# Antibody design against a Flavobacterium BACON domain

A phenylalanine on a strand of the target lies between the heavy chain (HC) and light chain (LC) of the starting antibody Fv, touched by both. The target is a BACON domain-containing protein from Flavobacterium. All structures and binding outcomes here are computed, and none is a laboratory measurement.

Target sequence: MSKIRVYFTFLLIGFSIISCDRNEDGKADDDIKLSKKDIIMESSQSSYTVETRSTDYWLNEIFLDGKATDLSTINNLGKNWIVVHPEYQVERKEDGKKIVITMNKNNSNADRILMITLQHGNYFDGIRVTQKK

Starting design: VH: EVQLQESGPSLVKPSQTLSLTCSVTGDFFIIDLYSWIRKFPGNKLEYMGYIDHKDKTDYHPSLKSRISITRDTSKNQYYLQLNSVTTEDTATYYCARLNYTYWGQGTSVTVSS VL: DIVLTQSPATLSVTPGDSVSLSCRASQSVSFLFHWYQQKSHESPRLLIKYESLRFSGIPSRFSGSGSGTDFTLSINSVETEDFGMYFCQQMSSDPLTFGGGTKLEIK

This is the structural model for those sequences.
């Protein structure tokens, strides 16, 4: 058995993996890689932290039960910001590595849906939070 | 509000380069991302590529070898260049901005000898 | 690439009819899914974004539903101005793709 055959097979696998990264030129970093995209929270006040693989993205929109939040008072292109709303808070922190979502107690008779959309170039991703009644 | 208008030739000969301009008017935005999309005579829509506010581009894989998207921020204009056209490039060409909520009126281009 | 298959290709109706247009994705799509209308000689118009949210100025007779791989655009009581092409779009996976369209025409 030739040791050369074993090394050659291993190198071919490694070479194939290295060749796959050539598609980055002319393409936005589209791998935001949210650690969680669909979050279910209980009706009580609580927080959830979502981590991201990339920090080169920006906040696009936030909706609570289909109603958009006015983002005119923040720099949504920044890597550190906080959006404060009567019913929730969304904070981007640690130089864009984390998004912390806090929902106030749900005093309504229905589940509440918070949607947070993110963008990098032409790549979009998002977080949907369902807070139970 | 933002308005977009495409302009350029309506007829291009095969093997030539198609050059189109997207002129943008209205409010300035920090995020400046523009895409080119085309609609073929069968109503098929095809995303072609984009350019962002950092001059980063991305192109549909089928077009990479012959497409170029550029901009001139002093004129607020965005440019599409498609090399070596064939009759299969006959389409209505659109520019679109941010989340595809703003589209131009489109410009019809025929590639014919 | 995620292929979006719209059905039917053509839907012939009388004004006042209620209709449903189908879009099926070749694999699961997140909520980053939209519907557009395009009338003859006009640019595409965003109708529904994020599966079910009507864009500003869109009449309430339009509604979107579905998730994952199966999506529906519903029009309650079609009006004469509603005739034209309808396209679905996904932005969940690169490259973004459009459906092949459904033509809504007068019977």
């Amino acid at each position: 058995m030739s040791k050369i055959r074993v090394y050659f097979t291993f190198l071919l696998i490694g070479f194939s993996i290295i060749s796959c990264d050539r598609n980055e030129d002319g393409k936005a970093d589209d791998d935001i890689k949210l650690s969680k995209k669909d979050i279910i929270m209980e009706s009580s006040q609580s927080s959830y932290t979502v981590e991201t693989r990339s920090t080169d993205y920006w906040l696009n929109e936030i909706f609570l039960d289909g109603k958009a939040t006015d983002l005119s008072t923040i720099n949504n292109l920044g890597k550190n910001w906080i959006v404060v709303h009567p019913e929730y808070q969304v904070e981007r922190k640690e130089d864009g590595k984390k998004i912390v979502i806090t929902m106030n107690k749900n005093n309504s008779n229905a589940d509440r849906i918070l949607m947070i959309t993110l963008q990098h170039g032409n790549y979009f991703d998002g977080i949907r939070v369902t807070q139970k009644k | 509000e933002v308005q977009l208008q495409e302009s350029g030739p309506s007829l291009v000969k095969p093997s030539q380069t198609l050059s189109l301009t997207c002129s943008v008017t209205g409010d300035f935005f920090i995020i400046d991302l523009y895409s080119w999309i085309r609609k073929f005579p069968g109503n098929k829509l095809e995303y072609m590529g984009y350019i962002d506010h950092k001059d980063k581009t991305d192109y549909h894989p089928s077009l990479k070898s012959r497409i170029s998207i550029t901009r001139d921020t002093s004129k607020n204009q965005y440019y599409l260049q498609l090399n070596s056209v064939t009759t299969e490039d006959t389409a209505t060409y659109y520019c679109a901005r941010l989340n595809y909520t703003y589209w131009g009126q489109g410009t019809s281009v025929t590639v014919s000898s | 690439d995620i292929v979006l298959t719209q059905s039917p290709a053509t839907l012939s109706v009388t004004p006042g009819d209620s209709v449903s247009l189908s879009c099926r994705a070749s694999q699961s799509v997140s909520f980053l899914f939209h519907w557009y209308q395009q009338k003859s000689h006009e640019s595409p118009r965003l109708l529904i974004k994020y599966e079910s949210l009507r864009f500003s100025g869109i009449p309430s007779r339009f509604s979107g539903s579905g998730s994952g791989t199966d999506f529906t655009l519903s029009i309650n009581s079609v009006e004469t101005e509603d005739f034209g092409m309808y396209f679905c779009q996904q932005m969940s996976s690169d490259p973004l793709t459009f459906g092949g369209g459904t033509k809504l025409e007068i019977k």

Numbering is sequential along each chain. Every candidate is built on, and compared with, the working design, meaning the best one so far.

## 1. LC position 53

The first candidate has arginine in place of LC Leu53, a CDR-L2 residue resting on target Phe63, Gly66 and Met115. The binding outlook is likely strongly negative, and the change is dropped. No reliable binding arrangement emerges, so there are no new contacts to read. This greasy patch probably offers little to compensate a partly buried charge.

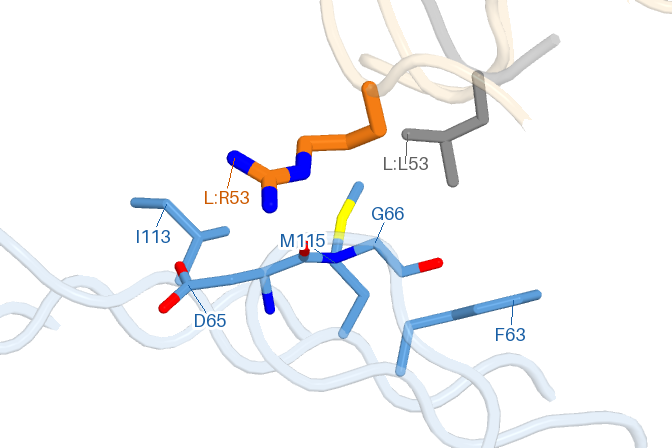
Arginine (orange) in place of LC Leu53 (gray), with target residues including Phe63, Gly66 and Met115 in blue. Here and below, any dashes link polar atoms that lie close in one sampled model; the discussion ignores those that don't recur across predictions.

## 2. HC positions 53 and 99, LC position 53

This candidate has leucine in place of HC His53, proline in place of HC Asn99 and isoleucine in place of LC Leu53. The originals touch target Trp58, Phe124 and the Phe63 patch, respectively. Predicted affinity holds about steady, and the working design stays. The antibody shifts: HC Leu53 has no consistent contact, HC Pro99 meets Phe124, and LC Ile53 keeps target Phe63 and Gly66 but loses Met115. Individual effects may be small or may cancel.

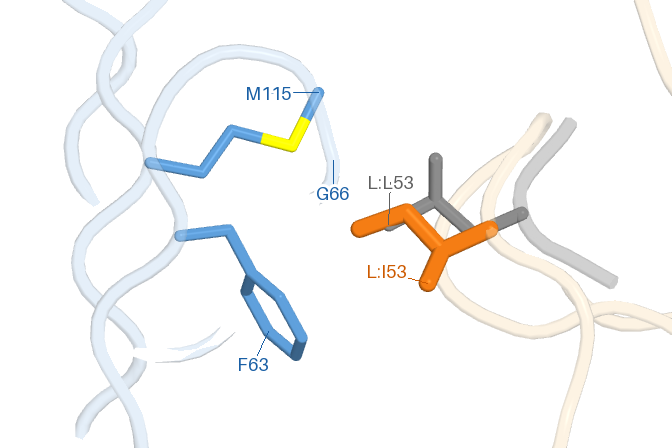
Isoleucine in place of LC Leu53, beside target Phe63, Gly66 and Met115.

## 3. LC position 31

Glutamate goes in place of LC Phe31, whose CDR-L1 ring spans target Met115, Thr117, Gly126, Ile127 and Arg128. In this binder, the change is predicted to reduce binding sharply, and it is set aside. The model cannot place the antibody with confidence. Glutamate could in principle pair with Arg128, but it presumably cannot replace a broad ring lying across the strands.

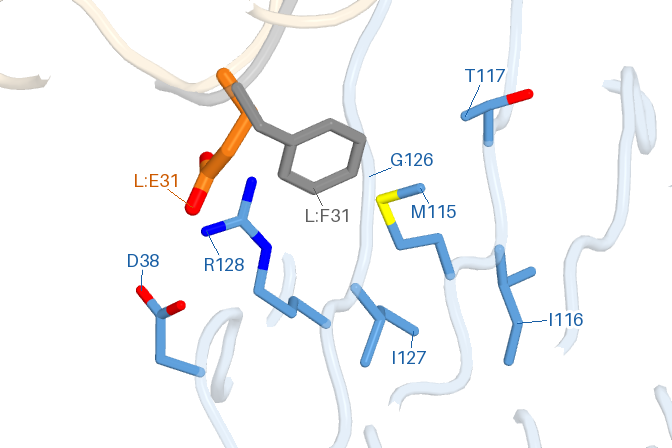
Glutamate in place of LC Phe31, with the designs superimposed, near target Met115, Thr117, Gly126 and Arg128.

## 4. LC position 50

Arginine goes in place of LC Tyr50, which hydrogen-bonds to target Glu61 and leans on Phe63 and Thr117. Following this change, the complex is predicted to be much less stable, so tyrosine stays. No trustworthy bound structure results. Although Glu61 offers an opposite charge, the spot seems to need tyrosine's combination of a flat ring and a hydroxyl.

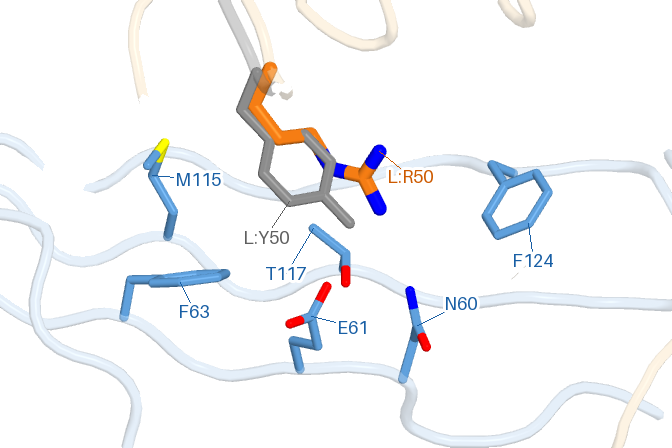
Arginine in place of LC Tyr50, with the designs superimposed, near target Glu61, Phe63 and Thr117.

## 5. HC position 33

Valine goes in place of HC Leu33, a CDR-H1 residue touching target Gly121. The outlook for binding is likely strongly positive, and this becomes the working design. The antibody repositions, with HC Val33 against target Trp58 and a new hydrogen bond from HC Lys56 to target His120. The shorter side chain may let the heavy chain settle more snugly while remaining hydrophobic.

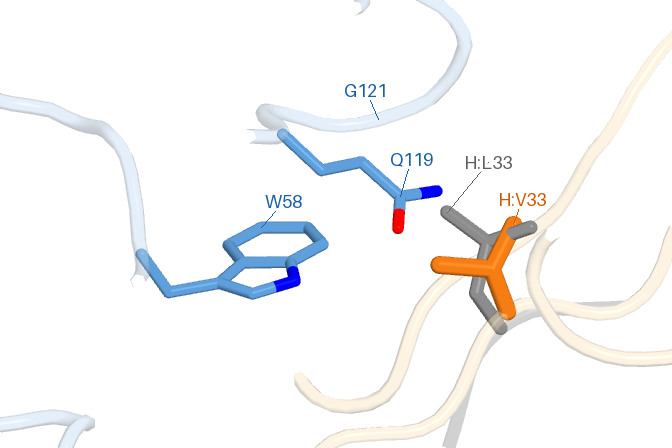
Valine in place of HC Leu33, with the designs superimposed, near target Trp58, Gln119 and Gly121.

## 6. HC position 99

Proline goes in place of HC Asn99, which touches target Phe124 from CDR-H3. For this variant, predicted affinity declines, and the change is not kept. The antibody shifts, yet proline still meets Phe124, so the contacts do not explain the decline.

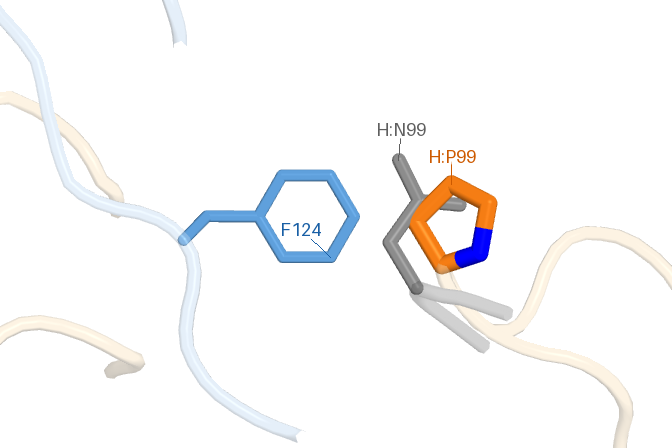
Proline in place of HC Asn99, with the designs superimposed, beside target Phe124.

## 7. HC position 59, LC positions 31 and 92

This candidate has glycine in place of HC Tyr59, valine in place of LC Phe31 and valine in place of LC Ser92. Tyr59 has no regular target contact, Phe31 covers the strands from target Met115 to Arg128, and Ser92 grazes target Phe124. Together the changes are predicted to reduce binding, and all are dropped.

LC Val31 reaches only target Met115, LC Val92 brushes target Lys27, and HC Gly59 stays clear. The shifted antibody gains some CDR-L2 packing but loses hydrogen bonds to target His120 and Asn122. Losing the ring is a plausible cause, though it is not isolated here.

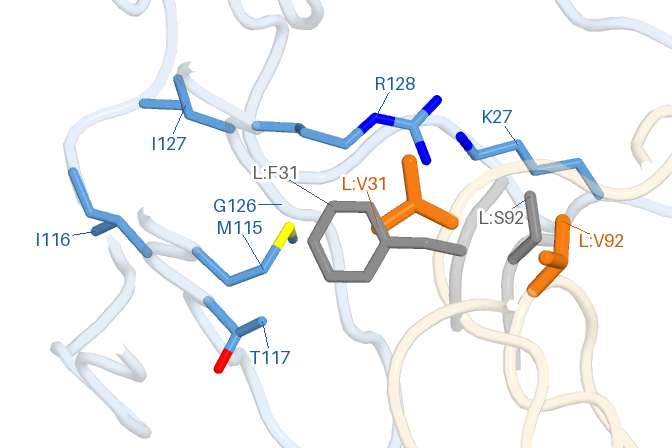
Valines in place of LC Phe31 and Ser92, with target Lys27, Met115, Thr117 and Arg128.

## 8. HC positions 31 and 58, LC position 53

The changes are glutamate in place of HC Ile31, asparagine in place of HC Asp58 and valine in place of LC Leu53. Ile31 touches target Trp58, Asn76 and Leu77, Asp58 has no lasting contact, and Leu53 touches target Phe63 and Gly66. The modelled complex is much less stable, and the candidate is discarded.

HC Glu31 retains only Leu77, HC Asn58 remains unengaged, and LC Val53 keeps both partners. The hydrogen bonds to target His120 and Asn122 vanish as the antibody moves. A charge against hydrophobic residues is the leading suspect, but any of the changes could contribute.

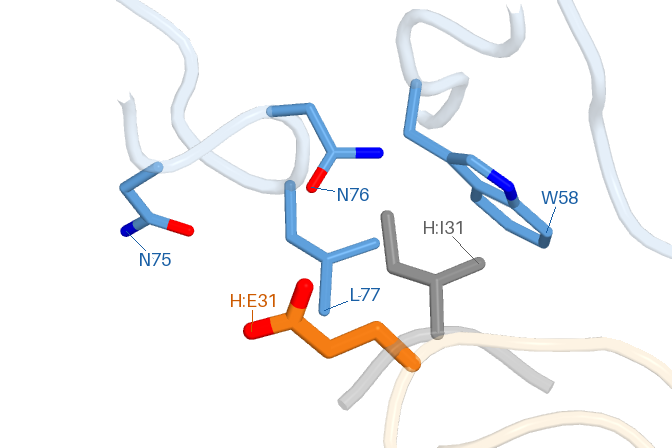
Glutamate in place of HC Ile31, near target Trp58, Asn76 and Leu77.

## 9. HC position 99, LC positions 91 and 95

This candidate has proline in place of HC Asn99, isoleucine in place of LC Met91 and valine in place of LC Pro95. The first two positions touch target Phe124, while the third has no stable contact. The binding outlook is likely positive, and all three changes enter the working design.

HC Pro99 and LC Ile91 both meet Phe124, LC Val95 remains off the target, and a shift brings HC Leu98 onto target Asn122 and Phe124. A fuller nonpolar enclosure of the ring may be responsible. Proline alone lowers predicted affinity in candidate 6, so the gain appears to depend on the light-chain changes.

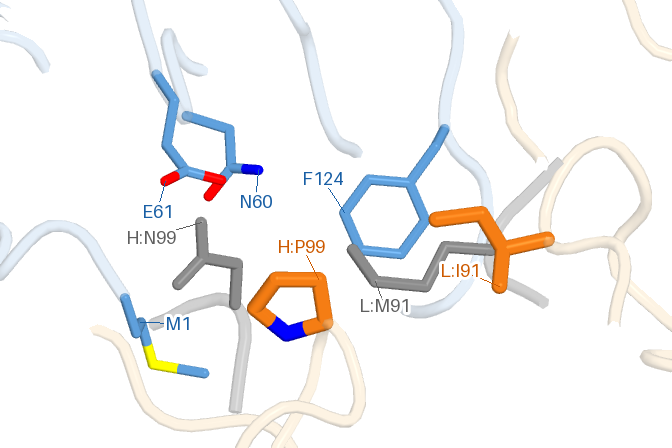
Proline in place of HC Asn99 and isoleucine in place of LC Met91, with target Asn60, Glu61 and Phe124.

## 10. LC position 53

Isoleucine goes in place of LC Leu53, which now touches target Phe63, Gly66 and Met115. Predicted affinity is essentially unchanged, and leucine stays. Isoleucine keeps all three partners despite a shift, suggesting that the patch accepts either branching pattern.

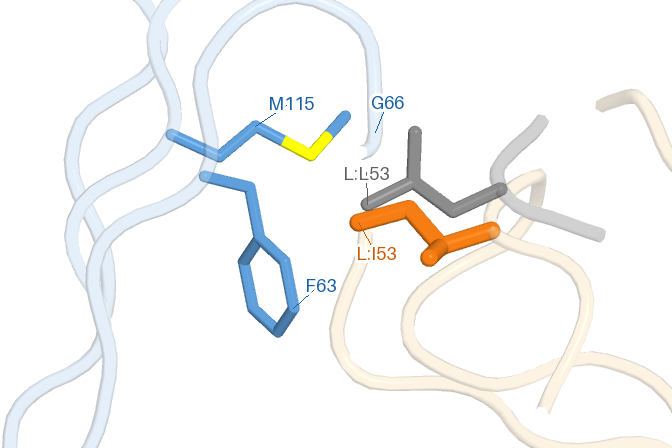
Isoleucine in place of LC Leu53, shown with target Phe63, Gly66 and Met115.

## 11. LC position 91

Aspartate goes in place of LC Ile91, which sits against target Phe124 in CDR-L3. The change is predicted to reduce binding greatly and is not adopted. Aspartate still touches the ring, but contact alone says little about fit. A carboxylate here probably sheds water without gaining a polar partner.

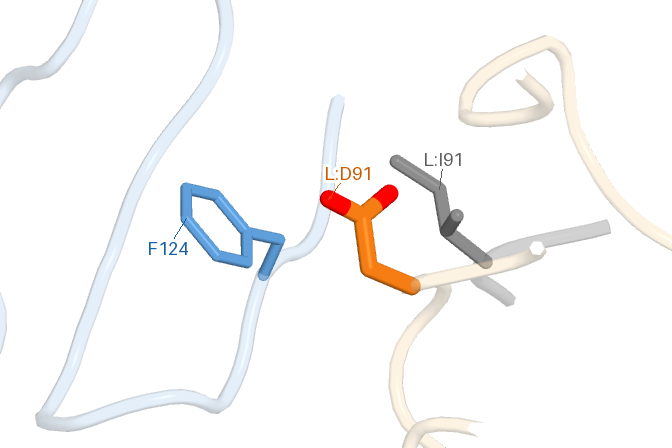
Aspartate in place of LC Ile91, beside target Phe124.

## 12. LC position 96

Histidine goes in place of LC Leu96, which only skims target Asn122. Following this change, the complex is predicted to be more stable, and it becomes the working design. With the antibody repositioned, histidine presses against Asn122 and hydrogen-bonds to its backbone. Its ring likely suits this polar loop by supplying both packing and a bond that leucine's side chain cannot form.

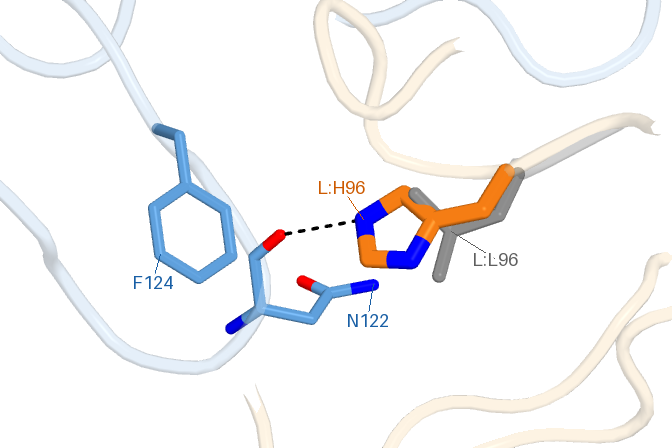
Histidine in place of LC Leu96, with the designs superimposed, near target Asn122 and Phe124.

## 13. LC position 94

Glutamine goes in place of LC Asp94, which touches target Ala28 and hydrogen-bonds through its backbone to target Asn122. The binding outlook is likely neutral, so aspartate remains. Glutamine keeps the backbone bond, touches target Asp29 and Tyr123, and hydrogen-bonds to target Asp31. These new contacts may be too exposed to add much.

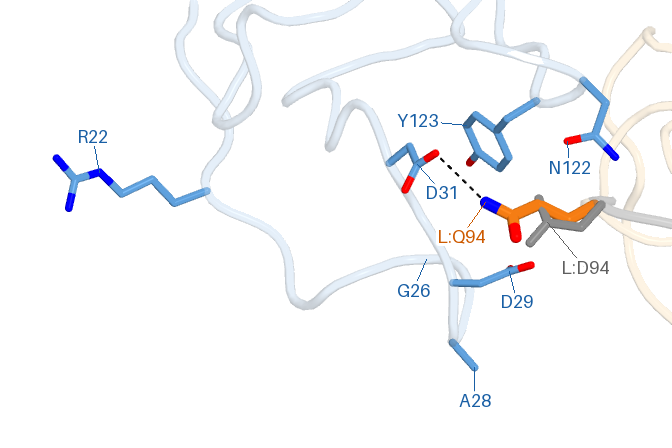
Glutamine in place of LC Asp94, with target Ala28, Asp29, Asp31, Asn122 and Tyr123.

## 14. LC position 53

Isoleucine in place of LC Leu53 is tried on the current working design, where leucine still contacts target Phe63, Gly66 and Met115. Computed affinity holds roughly steady, and the change is left out. Those contacts persist, although the antibody shifts and LC Tyr50 loses its hydrogen bond to target Glu61. That bond alone may therefore not be decisive.

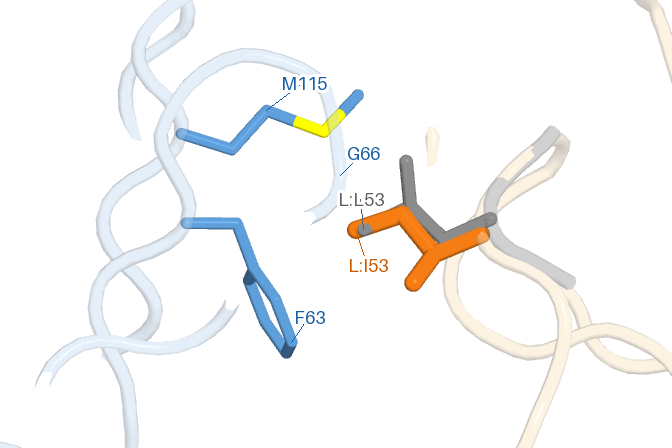
Isoleucine in place of LC Leu53, near target Phe63, Gly66 and Met115.

## 15. LC positions 50, 93 and 95

The changes are serine in place of LC Tyr50, aspartate in place of LC Ser93 and leucine in place of LC Val95. Tyr50 hydrogen-bonds to target Asn60 and Glu61 and rests on Phe63 and Thr117. Ser93 grazes target Asn122, and Val95 has no regular contact. The combination is predicted to weaken binding severely, and none of it is kept.

LC Ser50 touches only target Met115, and LC Leu95 stays clear. LC Asp93 forms a salt bridge with target Arg22, touches Lys27 and bonds to the Ala28 backbone. In the shifted complex, the heavy chain gains some contacts, while LC Phe31 loses target Thr117 and LC Leu53 loses target Phe63. The missing tyrosine ring may outweigh the gains, consistent with candidate 4, though the effects cannot be separated.

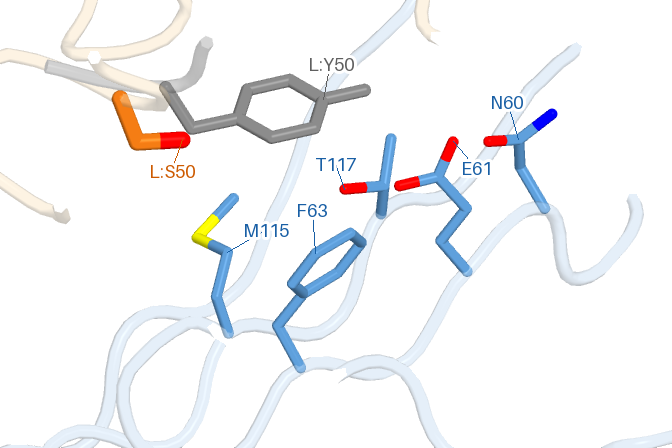
Serine in place of LC Tyr50, with target Asn60, Glu61, Phe63, Met115 and Thr117.

## 16. HC positions 31 and 50, LC position 94

This candidate has phenylalanine in place of HC Ile31, serine in place of HC Tyr50 and glutamate in place of LC Asp94. Ile31 touches target Trp58 and Leu77, Tyr50 touches target Gly121 and Asn122, and Asp94 meets target Ala28 and Asn122. The modelled complex is about equally stable, and the working design stays.

HC Phe31 keeps only Leu77, HC Ser50 just brushes Asn122, and LC Glu94 touches target Lys27 while retaining the backbone bond. As the antibody shifts, HC Asp52 reaches Gly121 and HC Asp58 hydrogen-bonds to Asn122, perhaps offsetting the losses.

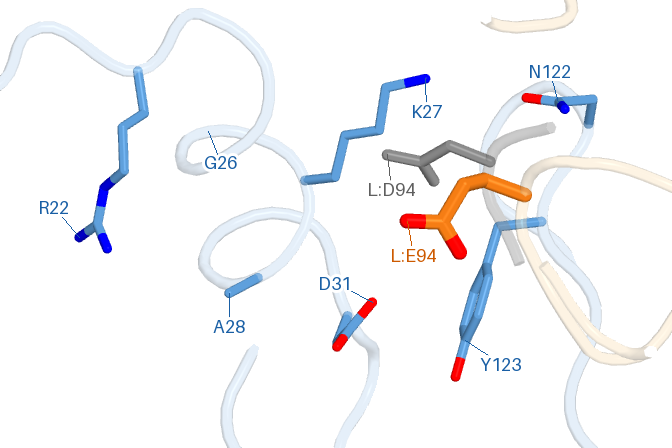
Glutamate in place of LC Asp94, with target Lys27, Ala28 and Asn122.

## The resulting design

The best design overall is candidate 12, carrying HC Val33 and Pro99 with LC Ile91, Val95 and His96. It is predicted to bind far better than the starting design, and its interface is modelled with confidence.

Final design: VH: EVQLQESGPSLVKPSQTLSLTCSVTGDFFIIDVYSWIRKFPGNKLEYMGYIDHKDKTDYHPSLKSRISITRDTSKNQYYLQLNSVTTEDTATYYCARLPYTYWGQGTSVTVSS VL: DIVLTQSPATLSVTPGDSVSLSCRASQSVSFLFHWYQQKSHESPRLLIKYESLRFSGIPSRFSGSGSGTDFTLSINSVETEDFGMYFCQQISSDVHTFGGGTKLEIK

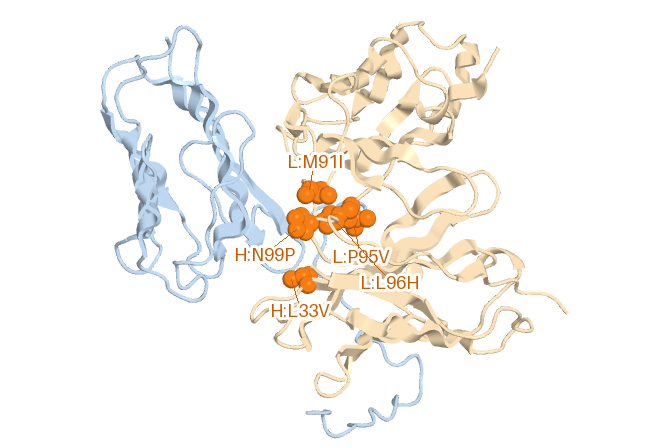
The whole final complex, with the target pale blue, the binder pale orange and side chains that differ from the start as orange spheres.

## What this target wants

The predictions favor a nonpolar enclosure for target Phe124, supplied by HC Leu98 and Pro99 and LC Leu32 and Ile91, with proline favored only alongside the changes at LC 91 and 95. They favor a compact valine at HC 33, against target Trp58 and Gly121, and histidine at LC 96 to bond with the target Asn122 backbone.

Across the target's strands, they favor aromatic rings at LC 31 and 50 and leucine or isoleucine at LC 53. Salt bridges from LC Lys49 to target Glu61 and from LC Glu51 to target Arg128 appear in both the starting and final models, though neither residue is varied. LC 94 accepts several polar side chains, with its backbone bond to target Asn122 intact.

The predictions argue against glutamate at LC 31, aspartate at LC 91 and arginine at LC 50 or 53, even where an opposite charge lies nearby. With less certainty, since these come from combined changes, they also disfavor a charge at HC 31 and small side chains at LC 31 or 50.